# Antibody design against an OsmC family peroxiredoxin

The target is an OsmC family peroxiredoxin from an Acidobacteriota bacterium: MDDEQGNSGAKPIELALLALGGCTGFDVITILRKMRQPVVGYDIELHAQQRSEPPRVFTHVTIKHKLSGRIKPEALEKAIHLSETRYCSVSAMIAKTAKIETTFEIIPETEAAGE

The starting antibody Fv, numbered sequentially along each chain: VH: QVQLQESGPGLVKPSETLSLTCTVSGGSISDRYIRWGWIRQPPGKGLEWIGSIYDSGSTYYNPSLKSRVTISVDTSKNQFSLKMNSMTAADTAVYYCARIERGRRGGEYLAFAIAFAYWGQGTLVTVSS VL: QSALTQPPSVSGAPGQRVAISCTGSSANLDGYVKAHWYQQLPRTAPKLLIYGADKRASGVPDRFSGSQSGTSASLVITGLQPEDEADYFCQSYDYDNDAYVFGTGTKVTVL

A model of the two together, with the target as the first chain:
């Protein structure tokens, strides 16, 4: 879950993407715990496209929330919605210049494929 | 292909209870990502969501109708049902059942993309003495 | 909480472009919740046309396209055909109230 992307020499723009992951990831796990959802594992994957000419701002960002546990899909979507609309300042900042597309996957602990 | 079919009476007397059943074929009703819904449309007017149910039996209702609506599911028969009490002439409408799905991208679900993917043909329910 | 507002009608000649707006509020069509669009031909059930703001359902011609910005969504039909004469509804989901919200509907007339 703590994924050290770009060990040394990470570009500044990559740190902005990591900040997005940390920001919305913190919101989502916090809200799911308040909703009493039994999260067993949580990974967040981010991908971004940049403008071809300087300044090379993000133009498109995808956020994948990958959870394991007996988590209700509607609870997860509500948590994501609250993060993106209420709590995540990084998401709000990036959304001014990039389209954000958010996806999720829930793997039941006992039924996870590929174990 | 998933198909849905409404069944039940076409005529209901005022103050009585409407009872409709939706039979699902070409797919299983048991899926934790899928909701099953009822929608109505008065003649010549727009669409109004009545309520929805998961295969687990968890229900969500339109607040304006909640006091007189019950939706249930029978996974063994691949069916879900609507009961609406205290019918009035204002409840005359075509009633639809529907399968409510989340958009997908590969093996992932798109957040914020919940749509009525498959609709039944609809059944006209007239409330008249 | 307000319904999604659509124009009551729009019209166009065959081959022309028509656009249908769908306007919500921060409660039911914020910049994150995706609008969906349904086509209802006369005396038939609604059929999913566009989902996730801009994705065509299976079998839908590419002359139908959707877009969304802020609390507003749009369905565009290019190359208008006589068979496109129908009612069109947008729809969203209100996560605060766990409720589906439909638009008021737009009748498209092909002249």
């Amino acid at each position: 879950m703590d994924d050290e992307q770009g060990n040394s020499g990470a570009k500044p723009i990559e740190l902005a993407l990591l900040a997005l992951g940390g920001c919305t990831g913190f919101d989502v796990i916090t809200i799911l715990r308040k909703m009493r959802q039994p999260v067993v594992g949580y990974d967040i994957e981010l991908h971004a496209q940049q403008r071809s000419e300087p300044p090379r701002v993000f133009t498109h960002v995808t956020i994948k929330h990958k959870l394991s546990g007996r988590i209700k899909p509607e609870a997860l979507e509500k948590a994501i919605h609250l993060s993106e609309t209420r709590y995540c300042s990084v998401s709000a900042m990036i959304a001014k210049t990039a389209k954000i597309e958010t996806t999720f996957e829930i793997i039941p602990e006992t039924e996870a494929a590929g174990e | 292909q998933v198909q849905l079919q409404e069944s039940g009476p076409g005529l209901v007397k005022p103050s009585e209870t409407l009872s409709l059943t939706c039979t699902v074929s070409g797919g299983s009703i048991s899926d934790r990502y899928i909701r099953w819904g009822w929608i109505r449309q008065p003649p010549g007017k727009g669409l109004e969501w009545i309520g929805s149910i998961y295969d687990s039996g968890s229900t969500y209702y339109n607040p304006s109708l909640k006091s007189r609506v019950t939706i249930s599911v029978d996974t063994s028969k691949n069916q879900f049902s609507l009961k609406m009490n205290s019918m009035t002439a204002a409840d005359t409408a075509v009633y639809y059942c529907a399968r409510i799905e989340r958009g997908r991208r590969g093996g992932e679900y798109l957040a914020f993309a919940i749509a009525f993917a498959y609709w039944g043909q609809g059944t006209l329910v007239t409330v008249s003495s | 909480q307000s319904a999604l507002t659509q124009p009551p009608s729009v019209s166009g000649a065959p081959g022309q472009r028509v656009a249908i707006s769908c306007t919500g509020s921060s409660a039911n069509l914020d910049g994150y919740v995706k609008a969906h669009w349904y086509q209802q031909l006369p005396r038939t059930a609604p059929k999913l046309l566009i989902y996730g703001a801009d994705k065509r359902a299976s079998g839908v011609p590419d002359r139908f396209s959707g877009s969304q910005s802020g609390t507003s969504a749009s369905l565009v039909i290019t190359g208008l055909q006589p068979e496109d004469e129908a009612d069109y509804f947008c729809q969203s989901y209100d996560y605060d109230n766990d409720a589906y919200v439909f638009g008021t509907g737009t009748k498209v007339t092909v002249l």

All structures and binding effects described here are computed predictions, not measurements.

## Round 1

Heavy Tyr33 to Phe, with light Tyr32 to Leu, Tyr95 to Gly and Asp98 to Pro, ranks lower than the starting design, which remains the baseline. Heavy position 33 and light position 32 lose hydrogen bonds to the backbone of target Ile106 and Glu84, respectively. Light Gly95 gives up packing against the target helix at Glu77 and His81, and light Pro98 cannot keep the salt bridge to target Lys78. Any of these losses could contribute.

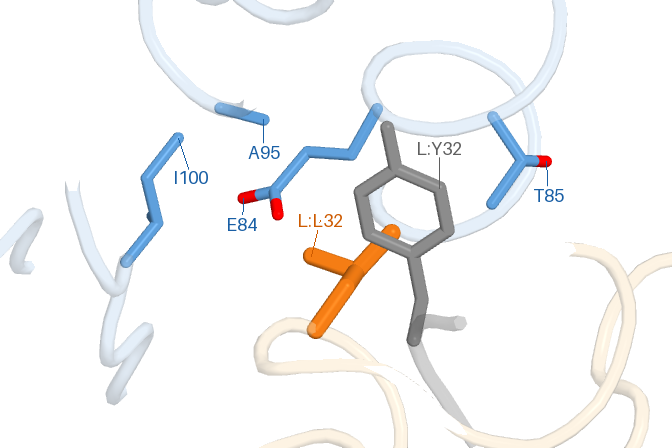
Light Tyr32 to Leu near target Glu84 and Thr85, with the old side chain gray, the new one orange and target residues blue. These views use one predicted model apiece and draw its polar contacts as dashes; a bond that most other predictions lack is treated as absent in the text.

## Round 2

Heavy Arg32 to Tyr, Arg105 to Pro and Ala111 to Ser, plus light Tyr95 to His, is strongly disfavored by the calculation. No reliable complex emerges. In the baseline, heavy Arg105 pairs with target Glu101, and heavy Ala111 bonds backbone to backbone with target Thr102. Proline removes that charge and may distort CDR-H3, though its effect is not isolated.

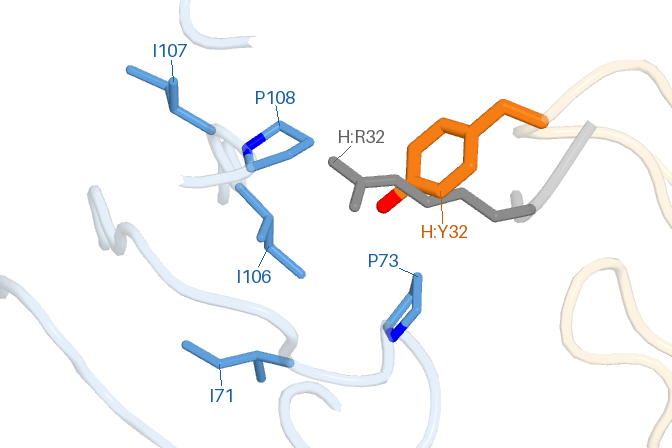
Heavy Arg32 to Tyr, overlaid on the baseline pose near target Pro73, Ile106 and Pro108.

## Round 3

Heavy Glu108 to Arg, Phe112 to Tyr and Ile114 to Leu, with light Val33 to Arg, ranks higher and becomes the baseline. Heavy Tyr112 keeps the ring's packing on target Ile80, His81 and Glu84 and adds a hydrogen bond to Glu84. Light Arg33 rests against target His81, which valine only grazed. These gains may outweigh the costs: heavy Arg108 loses the salt bridge to target Lys64 and the hydrogen bond to Thr103, while heavy Leu114 draws back from target Glu77.

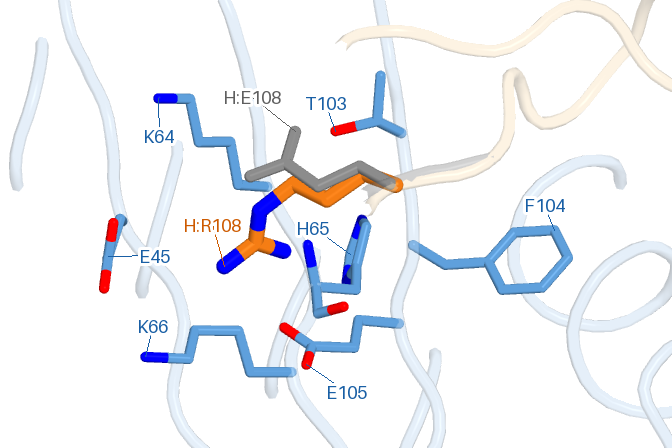
Heavy Glu108 to Arg beside target Lys64 and Thr103.

## Round 4

With heavy Arg102 to Ser and Tyr109 to Leu, predicted binding is greatly reduced. Heavy Leu109 retains the backbone bond and packing with target Phe104. Heavy Ser102, however, loses both the salt bridge to target Glu77 and the packing on Phe104. The arginine, long enough to link the target's helix and strand, looks like the costlier loss.

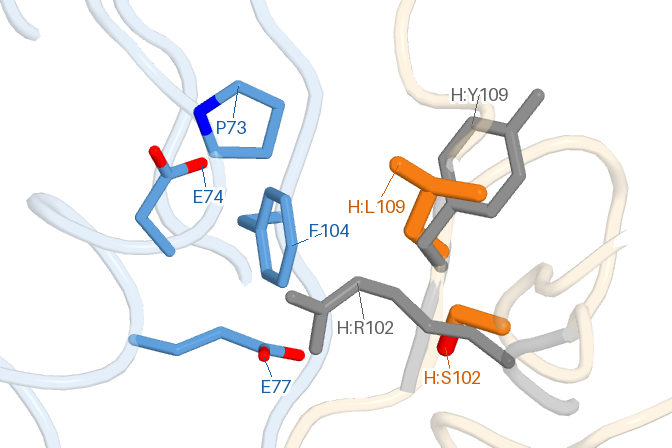
Heavy Tyr109 to Leu and Arg102 to Ser near target Glu77 and Phe104.

## Round 5

Heavy Tyr54 to Phe and Arg108 to Leu, with light Asp30 to His and Arg33 to Lys, ranks worse. Heavy Phe54 still lies against target Glu74, and heavy Leu108 extends its packing to target Glu105. But the shorter light Lys33 scarcely reaches target His81, and light His30 makes no lasting contact. Heavy Asp55 also comes near target Glu74, so repulsion may add to the looser hold on the helix.

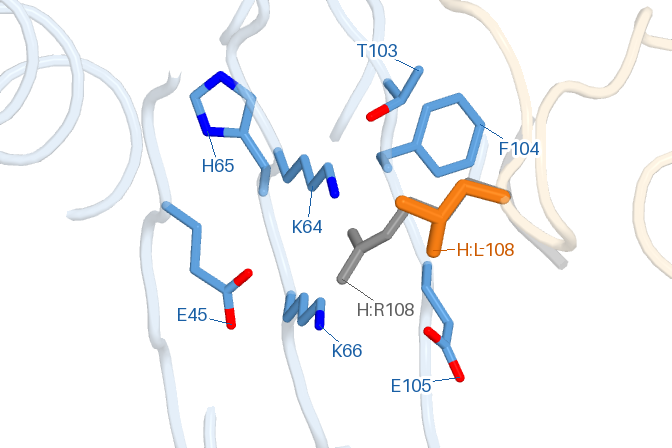
Heavy Arg108 to Leu near target Lys64, Thr103 and Glu105.

## Round 6

Heavy Tyr33 to Glu with Arg105 to Lys is much less likely to bind, by the model. Heavy Lys105 preserves the salt bridge to target Glu101, whereas heavy Glu33 leaves the patch formed by target Pro73 and Phe104. Replacing a ring with a carboxylate at this nonpolar surface is the more plausible cause.

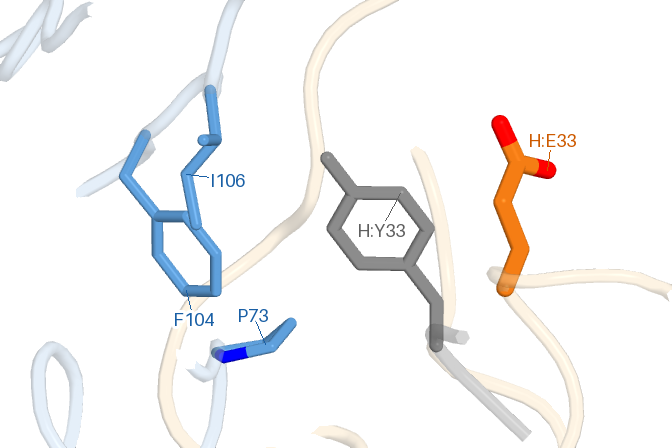
Heavy Tyr33 to Glu near target Pro73, Phe104 and Ile106.

## Round 7

The pairing of heavy Arg32 to Trp and Tyr109 to Phe is disfavored by the calculation. Heavy Trp32 keeps a hydrogen bond to the backbone of target Ile71 and adds packing from Ile71 to Pro73, while heavy Phe109 holds target Phe104 as before. These contacts do not explain the drop. Elsewhere, packing on target Ile80 disappears, but its importance is uncertain.

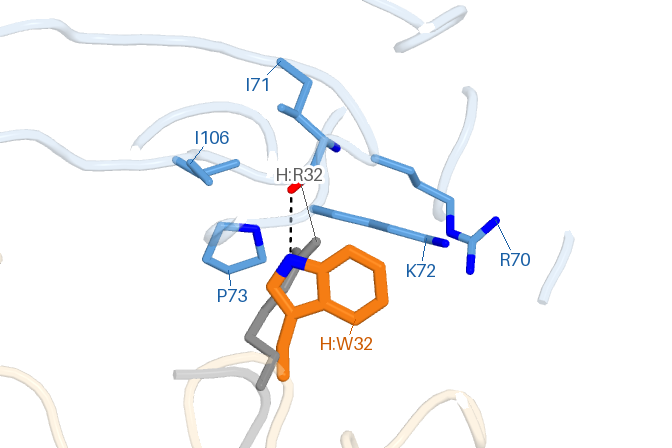
Heavy Arg32 to Trp beside target Ile71, Lys72 and Pro73.

## Round 8

Predicted binding is improved by heavy Arg108 to Glu with light Leu29 to Pro, and both mutations enter the baseline. Restoring the glutamate recovers the salt bridge to target Lys64 and the hydrogen bond to Thr103, suggesting that round 3 gained despite its arginine here. Light position 29 has no stable target contact before or after, though proline may shape CDR-L1, where light Arg33 now pairs with target Glu84. Packing on target Ile80 is lost here too, so it seems dispensable.

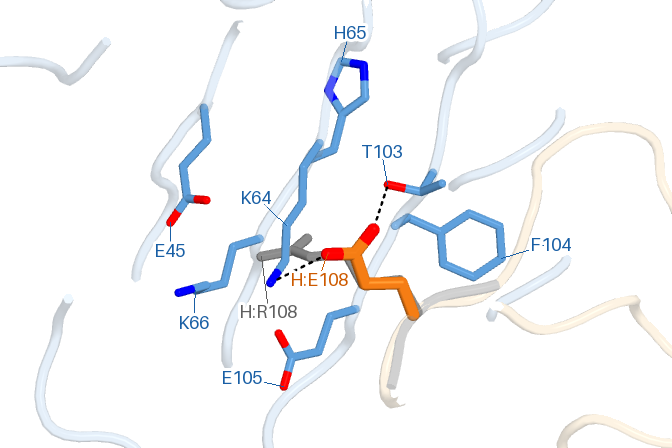
Heavy Arg108 to Glu beside target Lys64 and Thr103.

## Round 9

Heavy Arg32 to Ser and Arg35 to Tyr, with light Tyr93 to Phe, ranks far lower. The antibody shifts on the target. Heavy position 35 trades its salt bridge with target Glu74 for packing on Pro73, heavy Ser32 meets target Pro108, and light Phe93 comes against target Glu74, where the tyrosine had no regular contact. The new placement may suit that acidic residue poorly.

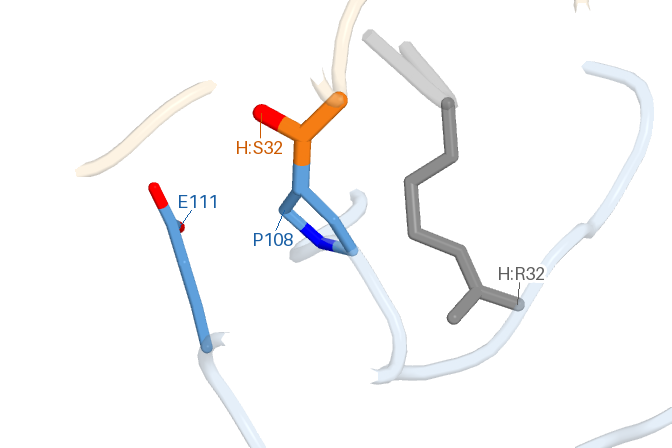
Heavy Arg32 to Ser near target Pro108 and Glu111, with the old binder overlaid on the new pose.

## Round 10

Combining heavy Arg102 to Lys with Tyr112 to Phe sharply reduces predicted binding. The model finds no dependable pose. Lysine keeps the charge but lacks the flat guanidinium group of the arginine that engages target Glu77 and Phe104. Phenylalanine lacks the hydroxyl available to bond with target Glu84. Since the starting design docks with heavy Phe112, suspicion falls mainly on the lysine.

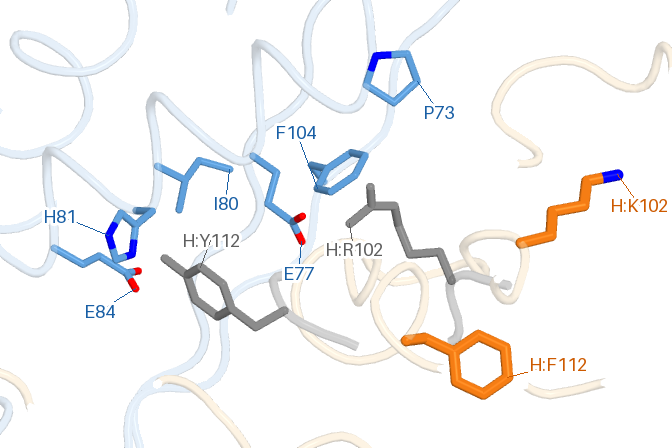
Heavy Tyr112 to Phe and Arg102 to Lys, overlaid on the baseline pose near target Glu77, His81, Glu84 and Phe104.

## Round 11

Heavy Tyr54 to Phe, heavy Tyr112 to Phe and light Tyr95 to Phe together rank worse. All the rings still pack on the target helix, but heavy position 112 loses hydrogen bonds to target Glu84 and the His81 backbone, and light position 95 loses its bond to target Glu77. The hydroxyls therefore appear useful. Heavy Phe112 again permits docking, further implicating the lysine in round 10.

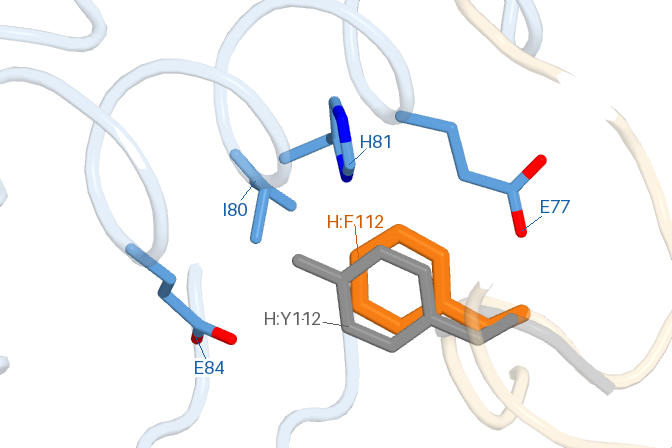
Heavy Tyr112 to Phe against target Glu77, Ile80, His81 and Glu84.

## Round 12

Heavy Arg32 to Ser, Arg35 to Tyr and Ala115 to Ile is favored by the calculation, and all three mutations join the baseline. Heavy Tyr35 replaces the salt bridge to target Glu74 with a hydrogen bond. Heavy Ser32 gives up only glancing contacts, and heavy Ile115, like the alanine, has no persistent target contact, so the gain is not obvious from the interface. The first two mutations also appear in round 9. The contrast suggests that light Phe93 is harmful there, that heavy Ile115 helps here, perhaps by supporting CDR-H3, or both.

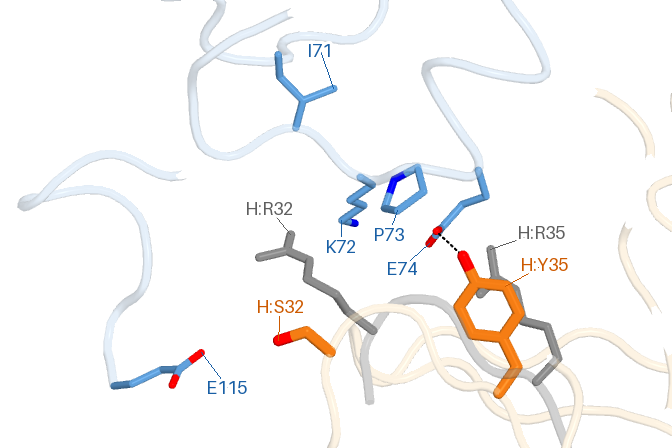
Heavy Arg35 to Tyr and Arg32 to Ser near target Lys72, Pro73 and Glu74.

## Round 13

Heavy Tyr112 to Asp with light Asp30 to Tyr is strongly disfavored by the calculation. Heavy Asp112 abandons target His81 and Glu84 and brings a negative charge toward Glu77, probably a poor match for this acidic face. Light Tyr30 keeps the packing on target Thr85 but loses a backbone hydrogen bond to His81.

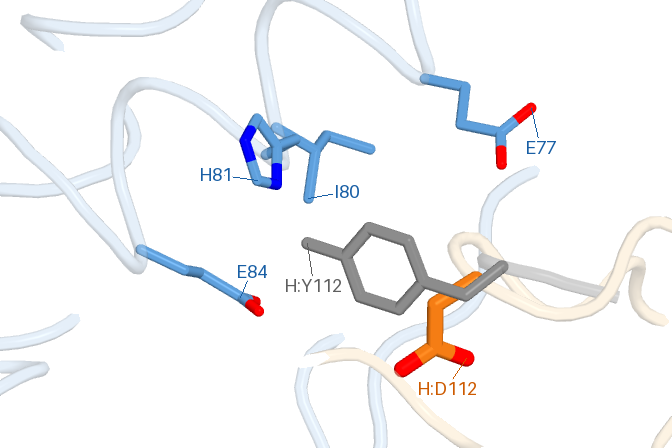
Heavy Tyr112 to Asp near target Glu77, His81 and Glu84.

## Round 14

A design carrying heavy Tyr112 to Ala and light Tyr95 to Asp ranks far worse. Heavy Ala112 keeps only its backbone bond to target Glu77, and light Asp95 merely brushes target Lys78. Neither covers target His81 any longer. The pose moves and contacts with target Pro73 and Glu74 are lost, suggesting that these rings help position the whole antibody.

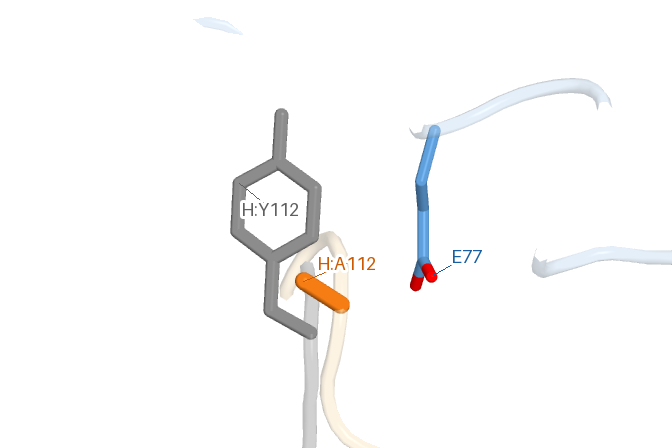
Heavy Tyr112 to Ala near target Glu77, with the old binder overlaid on the new pose.

## Round 15

Heavy Tyr112 to Lys with light Tyr95 to Arg is far less likely to bind, by the model. No credible docking is found. Positive charges might seem suited to target Glu77 and Glu84, but these flexible side chains apparently cannot replace the rings that lie against target His81.

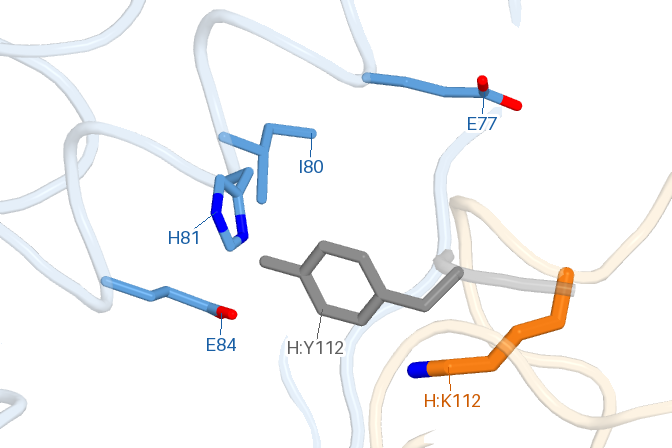
Heavy Tyr112 to Lys, overlaid near target Glu77, Ile80, His81 and Glu84.

## The best design

The round 12 design is the best overall and ranks far higher than the start, with a confidently predicted interface. It carries heavy Ser32, Tyr35, Tyr112, Leu114 and Ile115, and light Pro29 and Arg33.

Its sequence: VH: QVQLQESGPGLVKPSETLSLTCTVSGGSISDSYIYWGWIRQPPGKGLEWIGSIYDSGSTYYNPSLKSRVTISVDTSKNQFSLKMNSMTAADTAVYYCARIERGRRGGEYLAYALIFAYWGQGTLVTVSS VL: QSALTQPPSVSGAPGQRVAISCTGSSANPDGYRKAHWYQQLPRTAPKLLIYGADKRASGVPDRFSGSQSGTSASLVITGLQPEDEADYFCQSYDYDNDAYVFGTGTKVTVL

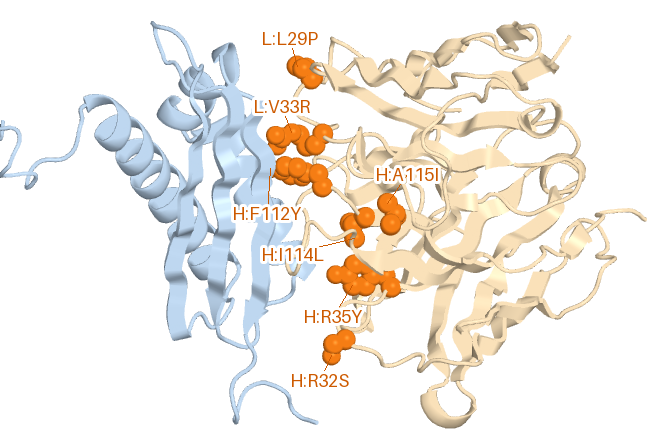
The final complex, with the target pale blue, the binder pale orange and side chains that differ from the start as orange spheres.

## What the target wants

The predictions favor a binder that grips a helix and its neighboring strand together, although grouped mutations leave each residue's share an inference. On the helix, they favor tyrosines at heavy 112 and light 95, packing on target His81 and hydrogen bonding to Glu84 and Glu77. Light Arg33 reinforces this patch, light Asp98 pairs with target Lys78, and heavy Tyr35 bonds to target Glu74.

Between helix and strand, the preference is for arginine at heavy 102, spanning target Glu77 and Phe104, and a ring at heavy 33 over target Pro73. Along the strand, heavy Tyr109 and Ala111 bond backbone to backbone with target Phe104 and Thr102. Matching charges flank them: heavy Glu108 near target Lys64, and heavy Arg105 and light Lys55 against target Glu101.

The calculation disfavors designs that put small or charged residues in place of the tyrosines at heavy 112 and light 95, or strip their hydroxyls. It also argues against replacing heavy Arg102, even with lysine, and against an acid at heavy 33.